# Nanobody design against a VRR-NUC domain-containing protein

The chemical problem at this site is how to cover a largely nonpolar surface. The target, a VRR-NUC domain-containing protein from Bacillota, presents aromatic rings and small aliphatic groups on its strands, bordered by loops and a helix that mix in polar groups. All structures and binding outcomes here are computed predictions, and none comes from an experiment.

Target sequence: MREKDIQNEIRLALNPYAVVFRINVGTFMSETGQFVSTGVPRGFSDLFGVRKSDGKAFFIEVKNEKGRTSKYQDNFLEQMRKNNAIVGVARSGEEAVRIIKEGI

Starting nanobody sequence: QVQLQESGGGLVQPGGSLRLSCAASGSKYIILIMGWYRQPPGKQREWVATISIFGDTEYADSVKGRFAISRDNAKNTVYLQMNDLKPEDTAVYYCNALDLAGLSWGQGTQVTVSS

Predicted starting complex, target first:
């Protein structure tokens, strides 16, 4: 299964429990018409958002069966965990739901 | 630590409109997510709308088509345009913001829709 397909499976599975966004690096126009760089750090996770029940942040790196996280991705997730976010690596919708529901 | 200040609440008739604002200050990091939650009288806080730094938005079903969230990333300010207001929209509205250091909440602004 392609990683993109797994991302879509995960987004659908998380919808009852979380507000889910995908990373989008680049520039965008502000409300006032100014272009603003996102400036996200290296290793930023594929999916991020908030758990609906309490607003707690999450970051989920998506991998297919054979995919492995890079050191940059591992460092990012570790920093977010230290800052009280729910973090994890998910390879299926069921795994992602577990990460969100069990995250403290 | 990020400080959040809501404004724009008040009393409005059913069918009316209000625009809430929430300015973030003191953040050392880029603010990734801003959102609005509300606590109706005697009920638990509930999610209303969320916007990412990339401009992607999500809304609770109860407000879709009536509320619009937007943000000005240069000012670290999030807005909630509330149209076609109903008595069930009465609540204290809270903004929140997530940066790389964690989640912060505002103190809230009262919205009252009185028939």
């Amino acid at each position: 299964m392609r990683e993109k397909d797994i991302q879509n499976e995960i987004r659908l599975a998380l919808n009852p429990y979380a507000v889910v966004f995908r990373i989008n690096v680049g520039t965008f126009m502000s409300e006032t018409g100014q272009f603003v760089s996102t400036g996200v750090p290296r290793g930023f996770s594929d999916l991020f958002g908030v758990r609906k029940s309490d607003g707690k942040a999450f970051f989920i790196e998506v991998k297919n069966e054979k995919g492995r996280t890079s050191k940059y991705q591992d460092n990012f997730l570790e920093q977010m965990r230290k800052n009280n976010a729910i973090v994890g690596v998910a390879r299926s919708g069921e795994e992602a739901v577990r990460i969100i529901k069990e995250g403290i | 630590q990020v400080q959040l200040q809501e404004s724009g609440g008040g009393l409005v008739q059913p069918g009316g409109s209000l625009r809430l604002s929430c300015a973030a200050s003191g953040s050392k990091y880029i603010i990734l997510i801003m959102g609005w939650y509300r606590q109706p009288p005697g009920k638990q806080r509930e999610w209303v709308a969320t916007i990412s730094i990339f401009g992607d938005t999500e809304y609770a079903d109860s407000v879709k088509g009536r509320f619009a969230i937007s943000r000005d990333n240069a000012k670290n300010t999030v807005y909630l345009q509330m149209n076609d207001l109903k008595p069930e929209d009465t609540a204290v509205y809270y903004c929140n913001a997530l940066d790389l250091a964690g989640l912060s909440w505002g103190q809230g602004t009262q919205v009252t829709v009185s028939s």

Numbering is sequential along each chain and follows no antibody scheme. At the start, the nanobody's CDR1 lies against target Phe21, Phe44, Phe48 and Phe59. CDR2 gathers around target Phe21, and CDR3 reaches target Ala57 and the helix bearing Met80 and Asn83. Every replacement is in the nanobody, and each candidate is compared with the working design, the best up to that point.

Candidate 1. S52W, in CDR2, leaves predicted binding about the same. Ser52 touches target Phe21, and the much larger tryptophan also reaches target Ile23 and Phe48. Meanwhile the nanobody's Leu32, Ile53 and Phe54 each lose a contact, which may offset the added surface. The replacement is not kept.

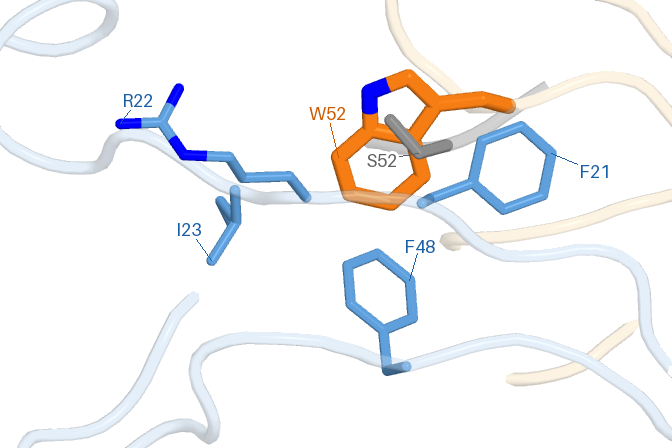
S52W beside target Phe21, Ile23 and Phe48, with the old side chain in gray, the new one in orange and target residues in blue. Here and below, any dashes link polar atoms that lie close in one sampled model; the description keeps to bonds found in a majority of the models.

Candidate 2. S52D also makes no real difference to predicted affinity. Aspartate rests against target Phe21 as serine does, and framework Tyr37 gains a hydrogen bond to the backbone of target Arg51. That a charge is tolerated here suggests the position is not fully buried. Ser52 stays.

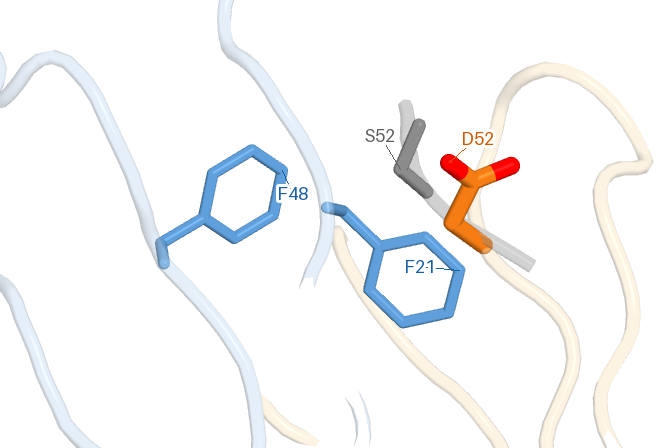
S52D with target Phe21 and Phe48.

Candidate 3. I33L, in CDR1, is a better predicted binder. Leucine retains isoleucine's contacts with target Phe21, Phe48 and Gly49 but gives up Val50. No contact is gained, so the explanation may lie in shape: leucine branches farther from the backbone and may settle more easily against these strands. This becomes the working design.

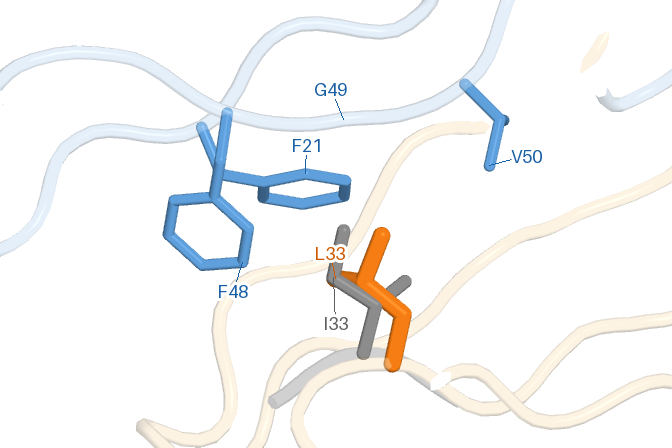
I33L among target Phe21, Phe48, Gly49 and Val50.

Candidate 4. With T57A, in CDR2, predicted binding holds steady. Thr57 only grazes target Phe21, and alanine has no lasting contact with the target. Threonine's hydroxyl and methyl groups appear to contribute little, and the working design is unchanged.

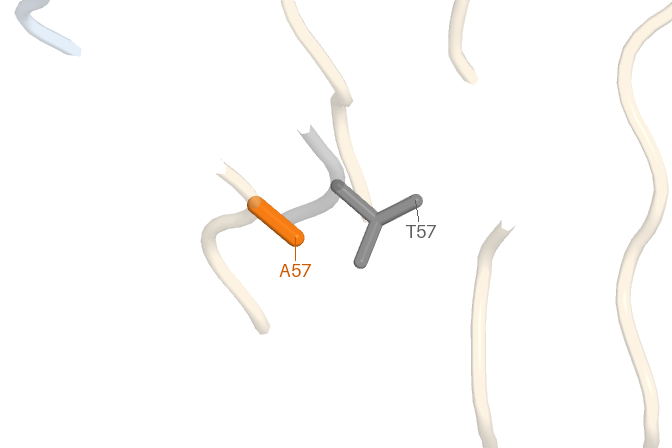
T57A, with no target residue near enough to be drawn.

Candidate 5. L32F, in CDR1, is predicted to strengthen binding. Leu32 lies against target Phe44 and Phe59, and phenylalanine keeps both while adding Pro41. In CDR3, Leu98 now reaches target Phe59 and Leu100 reaches target Gln79. A broad, flat ring plausibly fills this aromatic and proline-lined patch better than leucine does. Phe32 joins Leu33 in the working design.

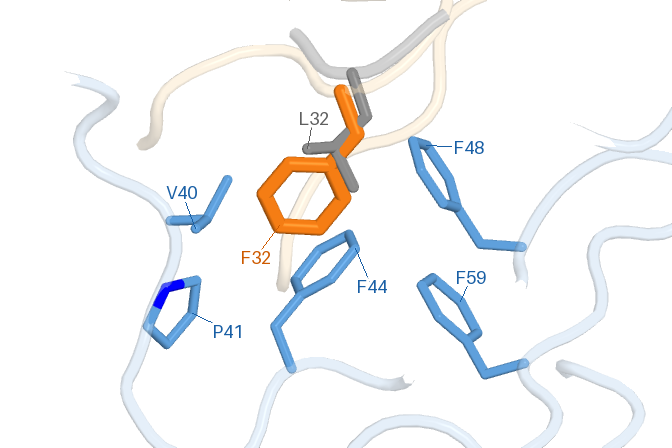
L32F with target Pro41, Phe44, Phe48 and Phe59.

Candidate 6. L33I+S52N brings a large predicted loss. The restored isoleucine trades target Phe21 for Val50, asparagine adds target Phe48 to serine's contact with Phe21, and the nanobody's Phe32 leaves target Phe59. Undoing the earlier gain at position 33 probably contributes, but the share due to asparagine is unknown. Neither is kept.

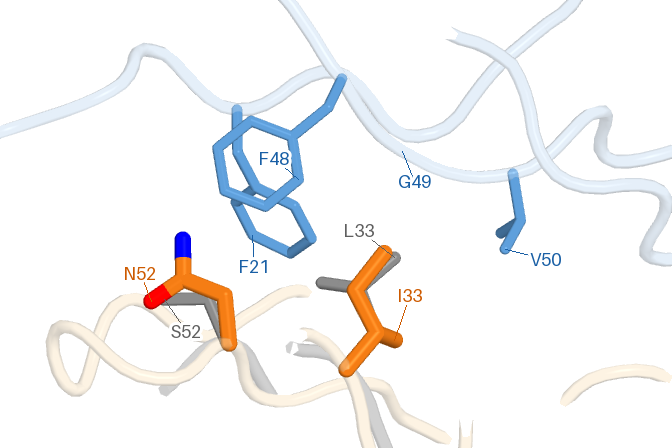
L33I+S52N with target Phe21, Phe48, Gly49 and Val50.

Candidate 7. A101G, in CDR3, is about as likely to bind as the working design, by the model. Alanine and glycine both just brush target Asn83, so removing the methyl group costs no appreciable packing. Ala101 remains.

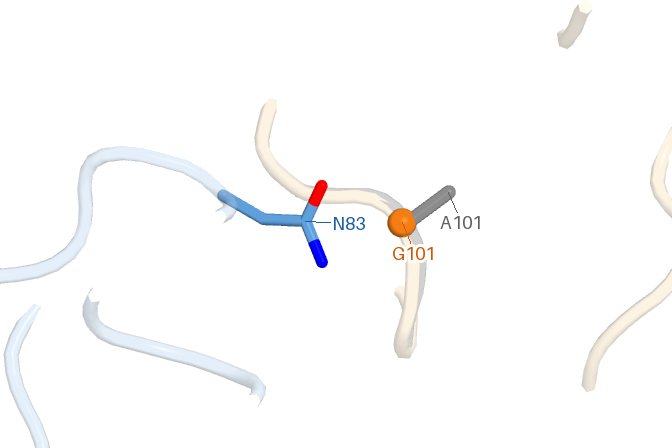
A101G next to target Asn83.

Candidate 8. F54L, in CDR2, has little effect on predicted affinity. The phenylalanine spreads across target Ile23, Asn24, Thr38, Val40 and Phe48, whereas leucine meets only Ile23 and Phe28. The nanobody's Phe32 also shifts from target Pro41 and Phe59 to Phe48. Extensive as they are, the Phe54 ring's contacts seem dispensable, though the tie leaves it in place.

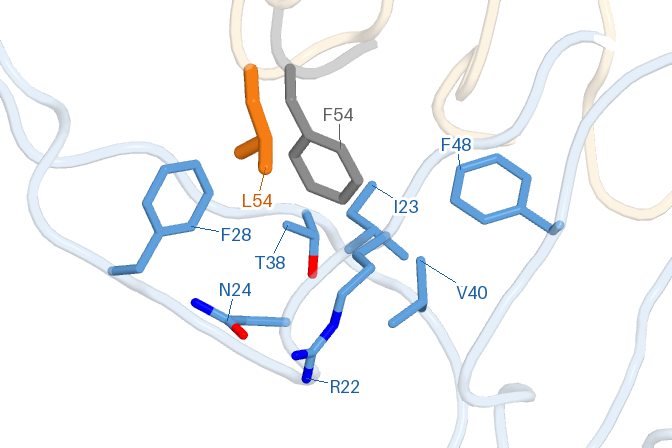
F54L with target Ile23, Asn24, Phe28, Thr38, Val40 and Phe48.

Candidate 9. F32V+L100F, in CDR1 and CDR3, is a much poorer predicted binder. Valine holds target Phe44 but loses Pro41 and Phe59. Phe100 keeps leucine's contacts with target Pro41 and Phe76 and its backbone hydrogen bond to Asn83, exchanging Gln79 for Phe44 and Met80. A ring at 100 evidently does not make up for a short side chain at 32, and may itself crowd the patch. The pair is set aside.

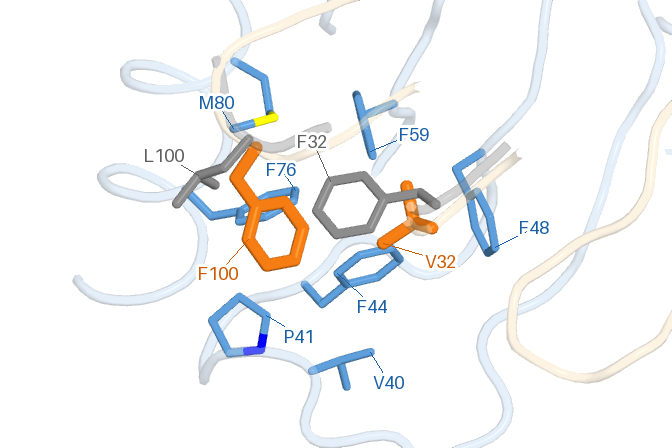
F32V+L100F with target Pro41, Phe44, Phe59, Phe76 and Met80.

Candidate 10. With E58F+L98D, predicted affinity falls sharply. In the working design, CDR2's Glu58 lies on target Val19 and Phe21, and CDR3's Leu98 on target Ala57 and Phe59. The model cannot place the variant reliably, so its contacts are unknown. Burying aspartate against nonpolar groups would be costly, although Phe58 could also be responsible. Both are dropped.

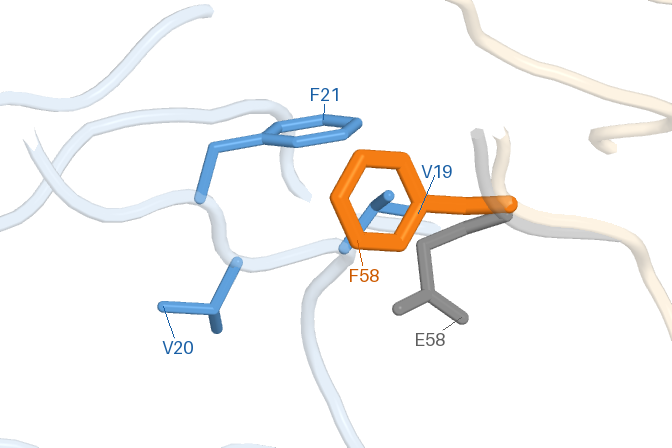
E58F, laid onto the earlier design's pose, with target Val19, Val20 and Phe21.

Candidate 11. T57V+G102Q is predicted to weaken binding greatly. Valine, like threonine, skims target Phe21. Gly102 in CDR3 sits lightly against target Met80 and Asn83, while glutamine makes no stable contact, and the nanobody's Phe32 loses target Phe59. These small changes explain little. Glycine may allow a loop conformation that glutamine disfavors, but the pair does not test this separately. The working design stands.

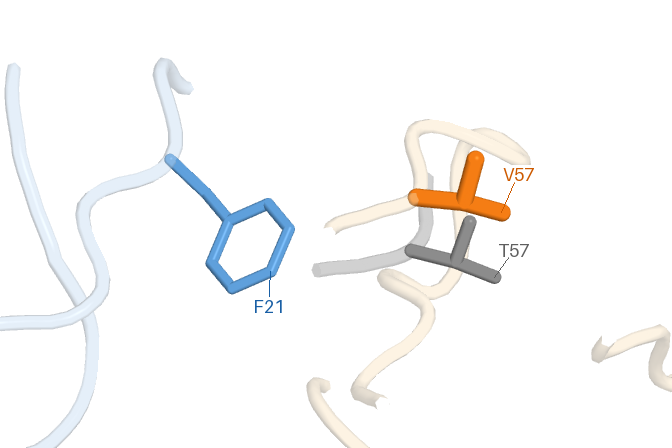
T57V beside target Phe21.

Candidate 12. S52Y makes the nanobody far less likely to bind, by the model. Serine's contact with target Phe21 gives way to a complex too uncertain to interpret. Size alone is a poor explanation, since tryptophan is tolerated in candidate 1. That candidate lacks Leu33 and Phe32, so the surroundings may matter, but the cause is unresolved. Ser52 is retained.

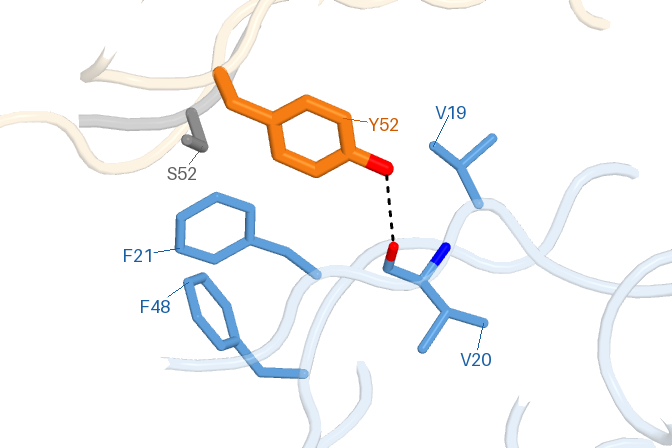
S52Y with target Val19, Phe21 and Phe48.

Candidate 13. L98S+L100Q, both in CDR3, gives a steep predicted loss. Serine scarcely reaches target Ala57 and misses Phe59, both of which Leu98 covers. Glutamine preserves the backbone hydrogen bond to target Asn83 but meets Met80 in place of Leu100's partners Pro41, Phe76 and Gln79. Lost nonpolar packing is the likely cause, and the hydrogen bond does not compensate. Both leucines stay.

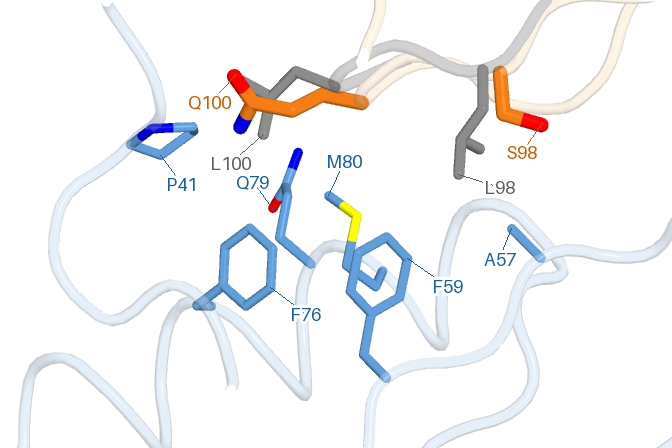
L98S+L100Q with target Pro41, Ala57, Phe59, Phe76, Gln79 and Met80.

Candidate 14. N96R+A101L, also in CDR3, is a far poorer predicted binder. Asn96 has no persistent contact, whereas arginine hydrogen-bonds to the backbone of target Gly55. Leu101 is as marginal against target Asn83 as alanine, and the nanobody's Leu103 gains packing on target Lys56 and Ala57. The added contacts do not account for the loss, which might reflect strain in the loop. Neither replacement is adopted.

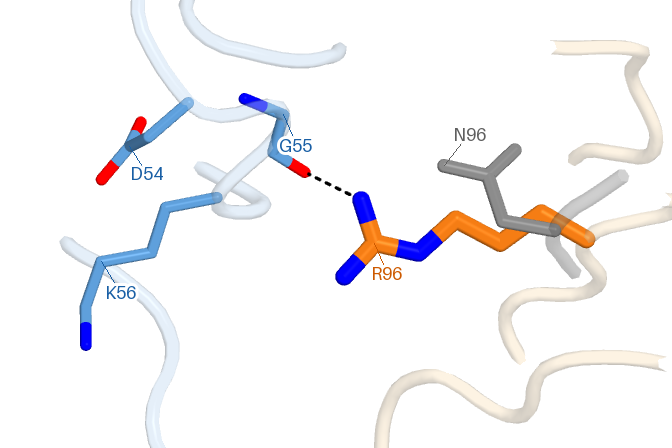
N96R with target Asp54, Gly55 and Lys56.

Candidate 15. L98D+L100W weakens predicted binding severely. It removes the leucines that cover target Ala57, Phe59, Pro41 and Phe76, and no dependable binding geometry emerges. Aspartate at 98 is shared with candidate 10, which strengthens the suspicion against it, but tryptophan may also be too bulky beside the target helix. The pair is discarded.

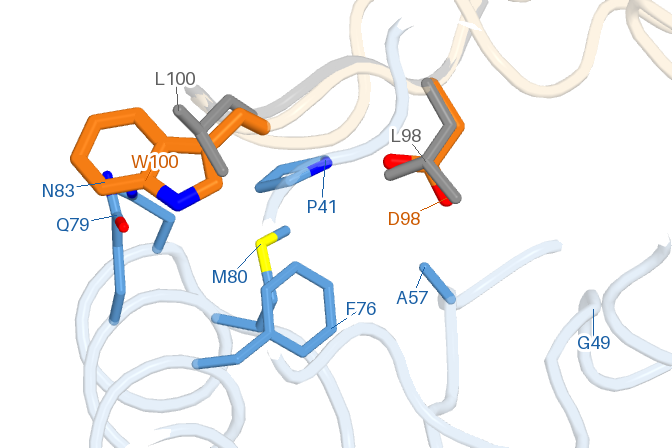
L98D+L100W, laid onto the earlier design's pose, with target Pro41, Ala57, Phe76, Met80 and Asn83.

Candidate 16. F54T leaves predicted affinity essentially level. Like leucine at this CDR2 position, threonine touches target Ile23 and Phe28 and forgoes the ring's contacts with Asn24, Thr38, Val40 and Phe48. Even a small polar side chain serves, which suggests that little binding depends on this spot. Phe54 is carried on.

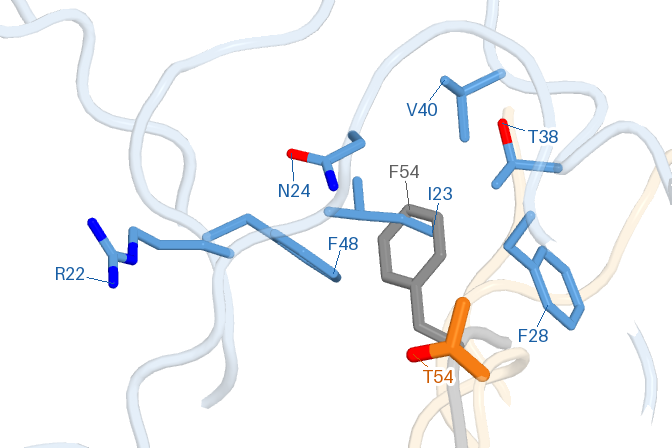
F54T with target Ile23, Asn24, Phe28, Thr38, Val40 and Phe48.

Candidate 17. T57A+L103V is a predicted gain. Ala57 in the nanobody again makes no lasting contact. In CDR3, Leu103 only grazes target Gly55 and Ala57, while the shorter valine packs against target Ala57, perhaps letting the loop sit closer. Framework Trp105 gains target Gly55, and Phe32 moves from target Pro41 and Phe59 to Phe48. Valine is the likelier contributor, since T57A alone is neutral in an earlier design, but it is never tested alone. Both enter the working design.

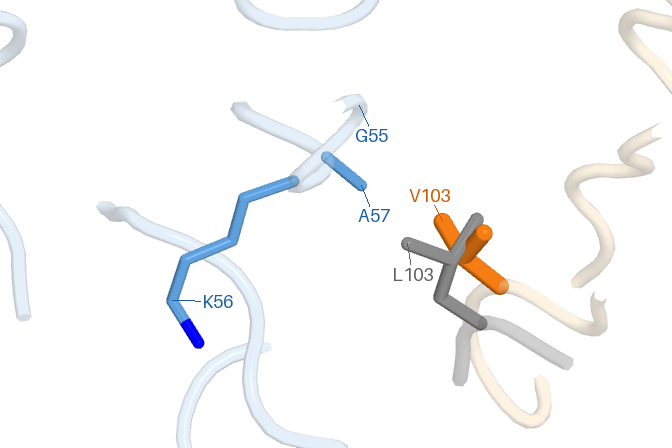
L103V with target Gly55, Lys56 and Ala57.

Candidate 18. With S52L+L98S, predicted affinity falls a long way. Ser52 normally touches target Phe21 and Leu98 covers target Ala57 and Phe59, but the variant has no trustworthy placement. Serine at 98 would leave that nonpolar patch poorly covered, as in candidate 13, and leucine at 52 may add its own penalty. Neither is kept.

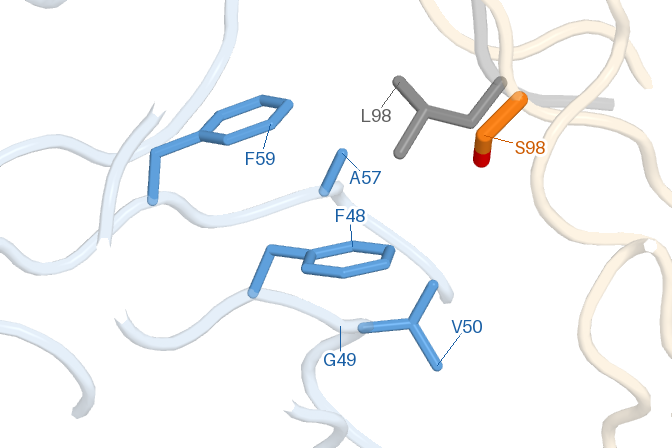
L98S with target Phe48, Val50, Ala57 and Phe59.

The best design overall is candidate 17, which carries L32F+I33L+T57A+L103V. It is a far better predicted binder than the starting nanobody, and its interface is modelled with confidence.

Final nanobody sequence: QVQLQESGGGLVQPGGSLRLSCAASGSKYIIFLMGWYRQPPGKQREWVATISIFGDAEYADSVKGRFAISRDNAKNTVYLQMNDLKPEDTAVYYCNALDLAGVSWGQGTQVTVSS

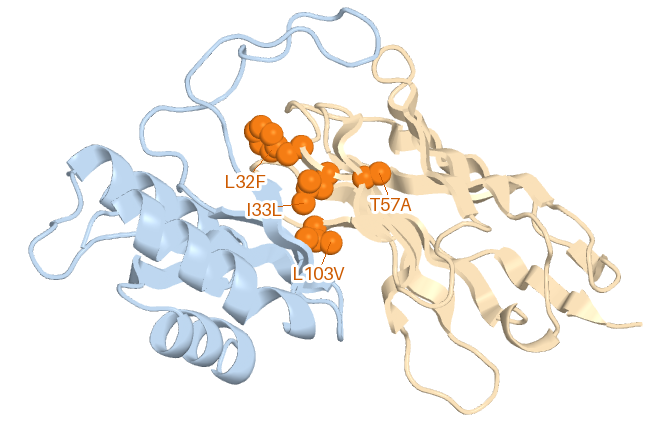
The whole final complex, with the target in pale blue, the nanobody in pale orange and the side chains that differ from the start as orange spheres.

For this target, the predictions favor well-fitted nonpolar side chains in CDR1 and CDR3. Nanobody position 32 does best with an aromatic ring, which finally sits against target Phe44 and Phe48. Position 33 prefers leucine to isoleucine over target Phe21, Phe48 and Gly49. Leu98 covers target Ala57 and Phe59, while Leu100 covers target Pro41 and Phe76 and hydrogen-bonds through its backbone to Asn83. Every candidate that replaces either leucine is a large predicted loss, although each carries two replacements. A compact valine at 103 appears to suit target Ala57.

Around this core, framework Tyr37, Trp47 and Trp105 meet the target's Val19, Arg51, Lys52 and Gly55, and CDR2's Thr50, Ser52, Asp56 and Glu58 surround target Phe21. Apart from Ser52, none of these is varied alone. Nanobody position 54 accepts leucine or threonine, and positions 57 and 101 accept smaller side chains.

The predictions argue against tyrosine at nanobody position 52 and, on the evidence of paired replacements, against polar or charged side chains at 98, a short one at 32, and larger ones at 96, 100, 101 and 102. They favor a close fit on the target's nonpolar strand face over simply adding contacts or hydrogen bonds.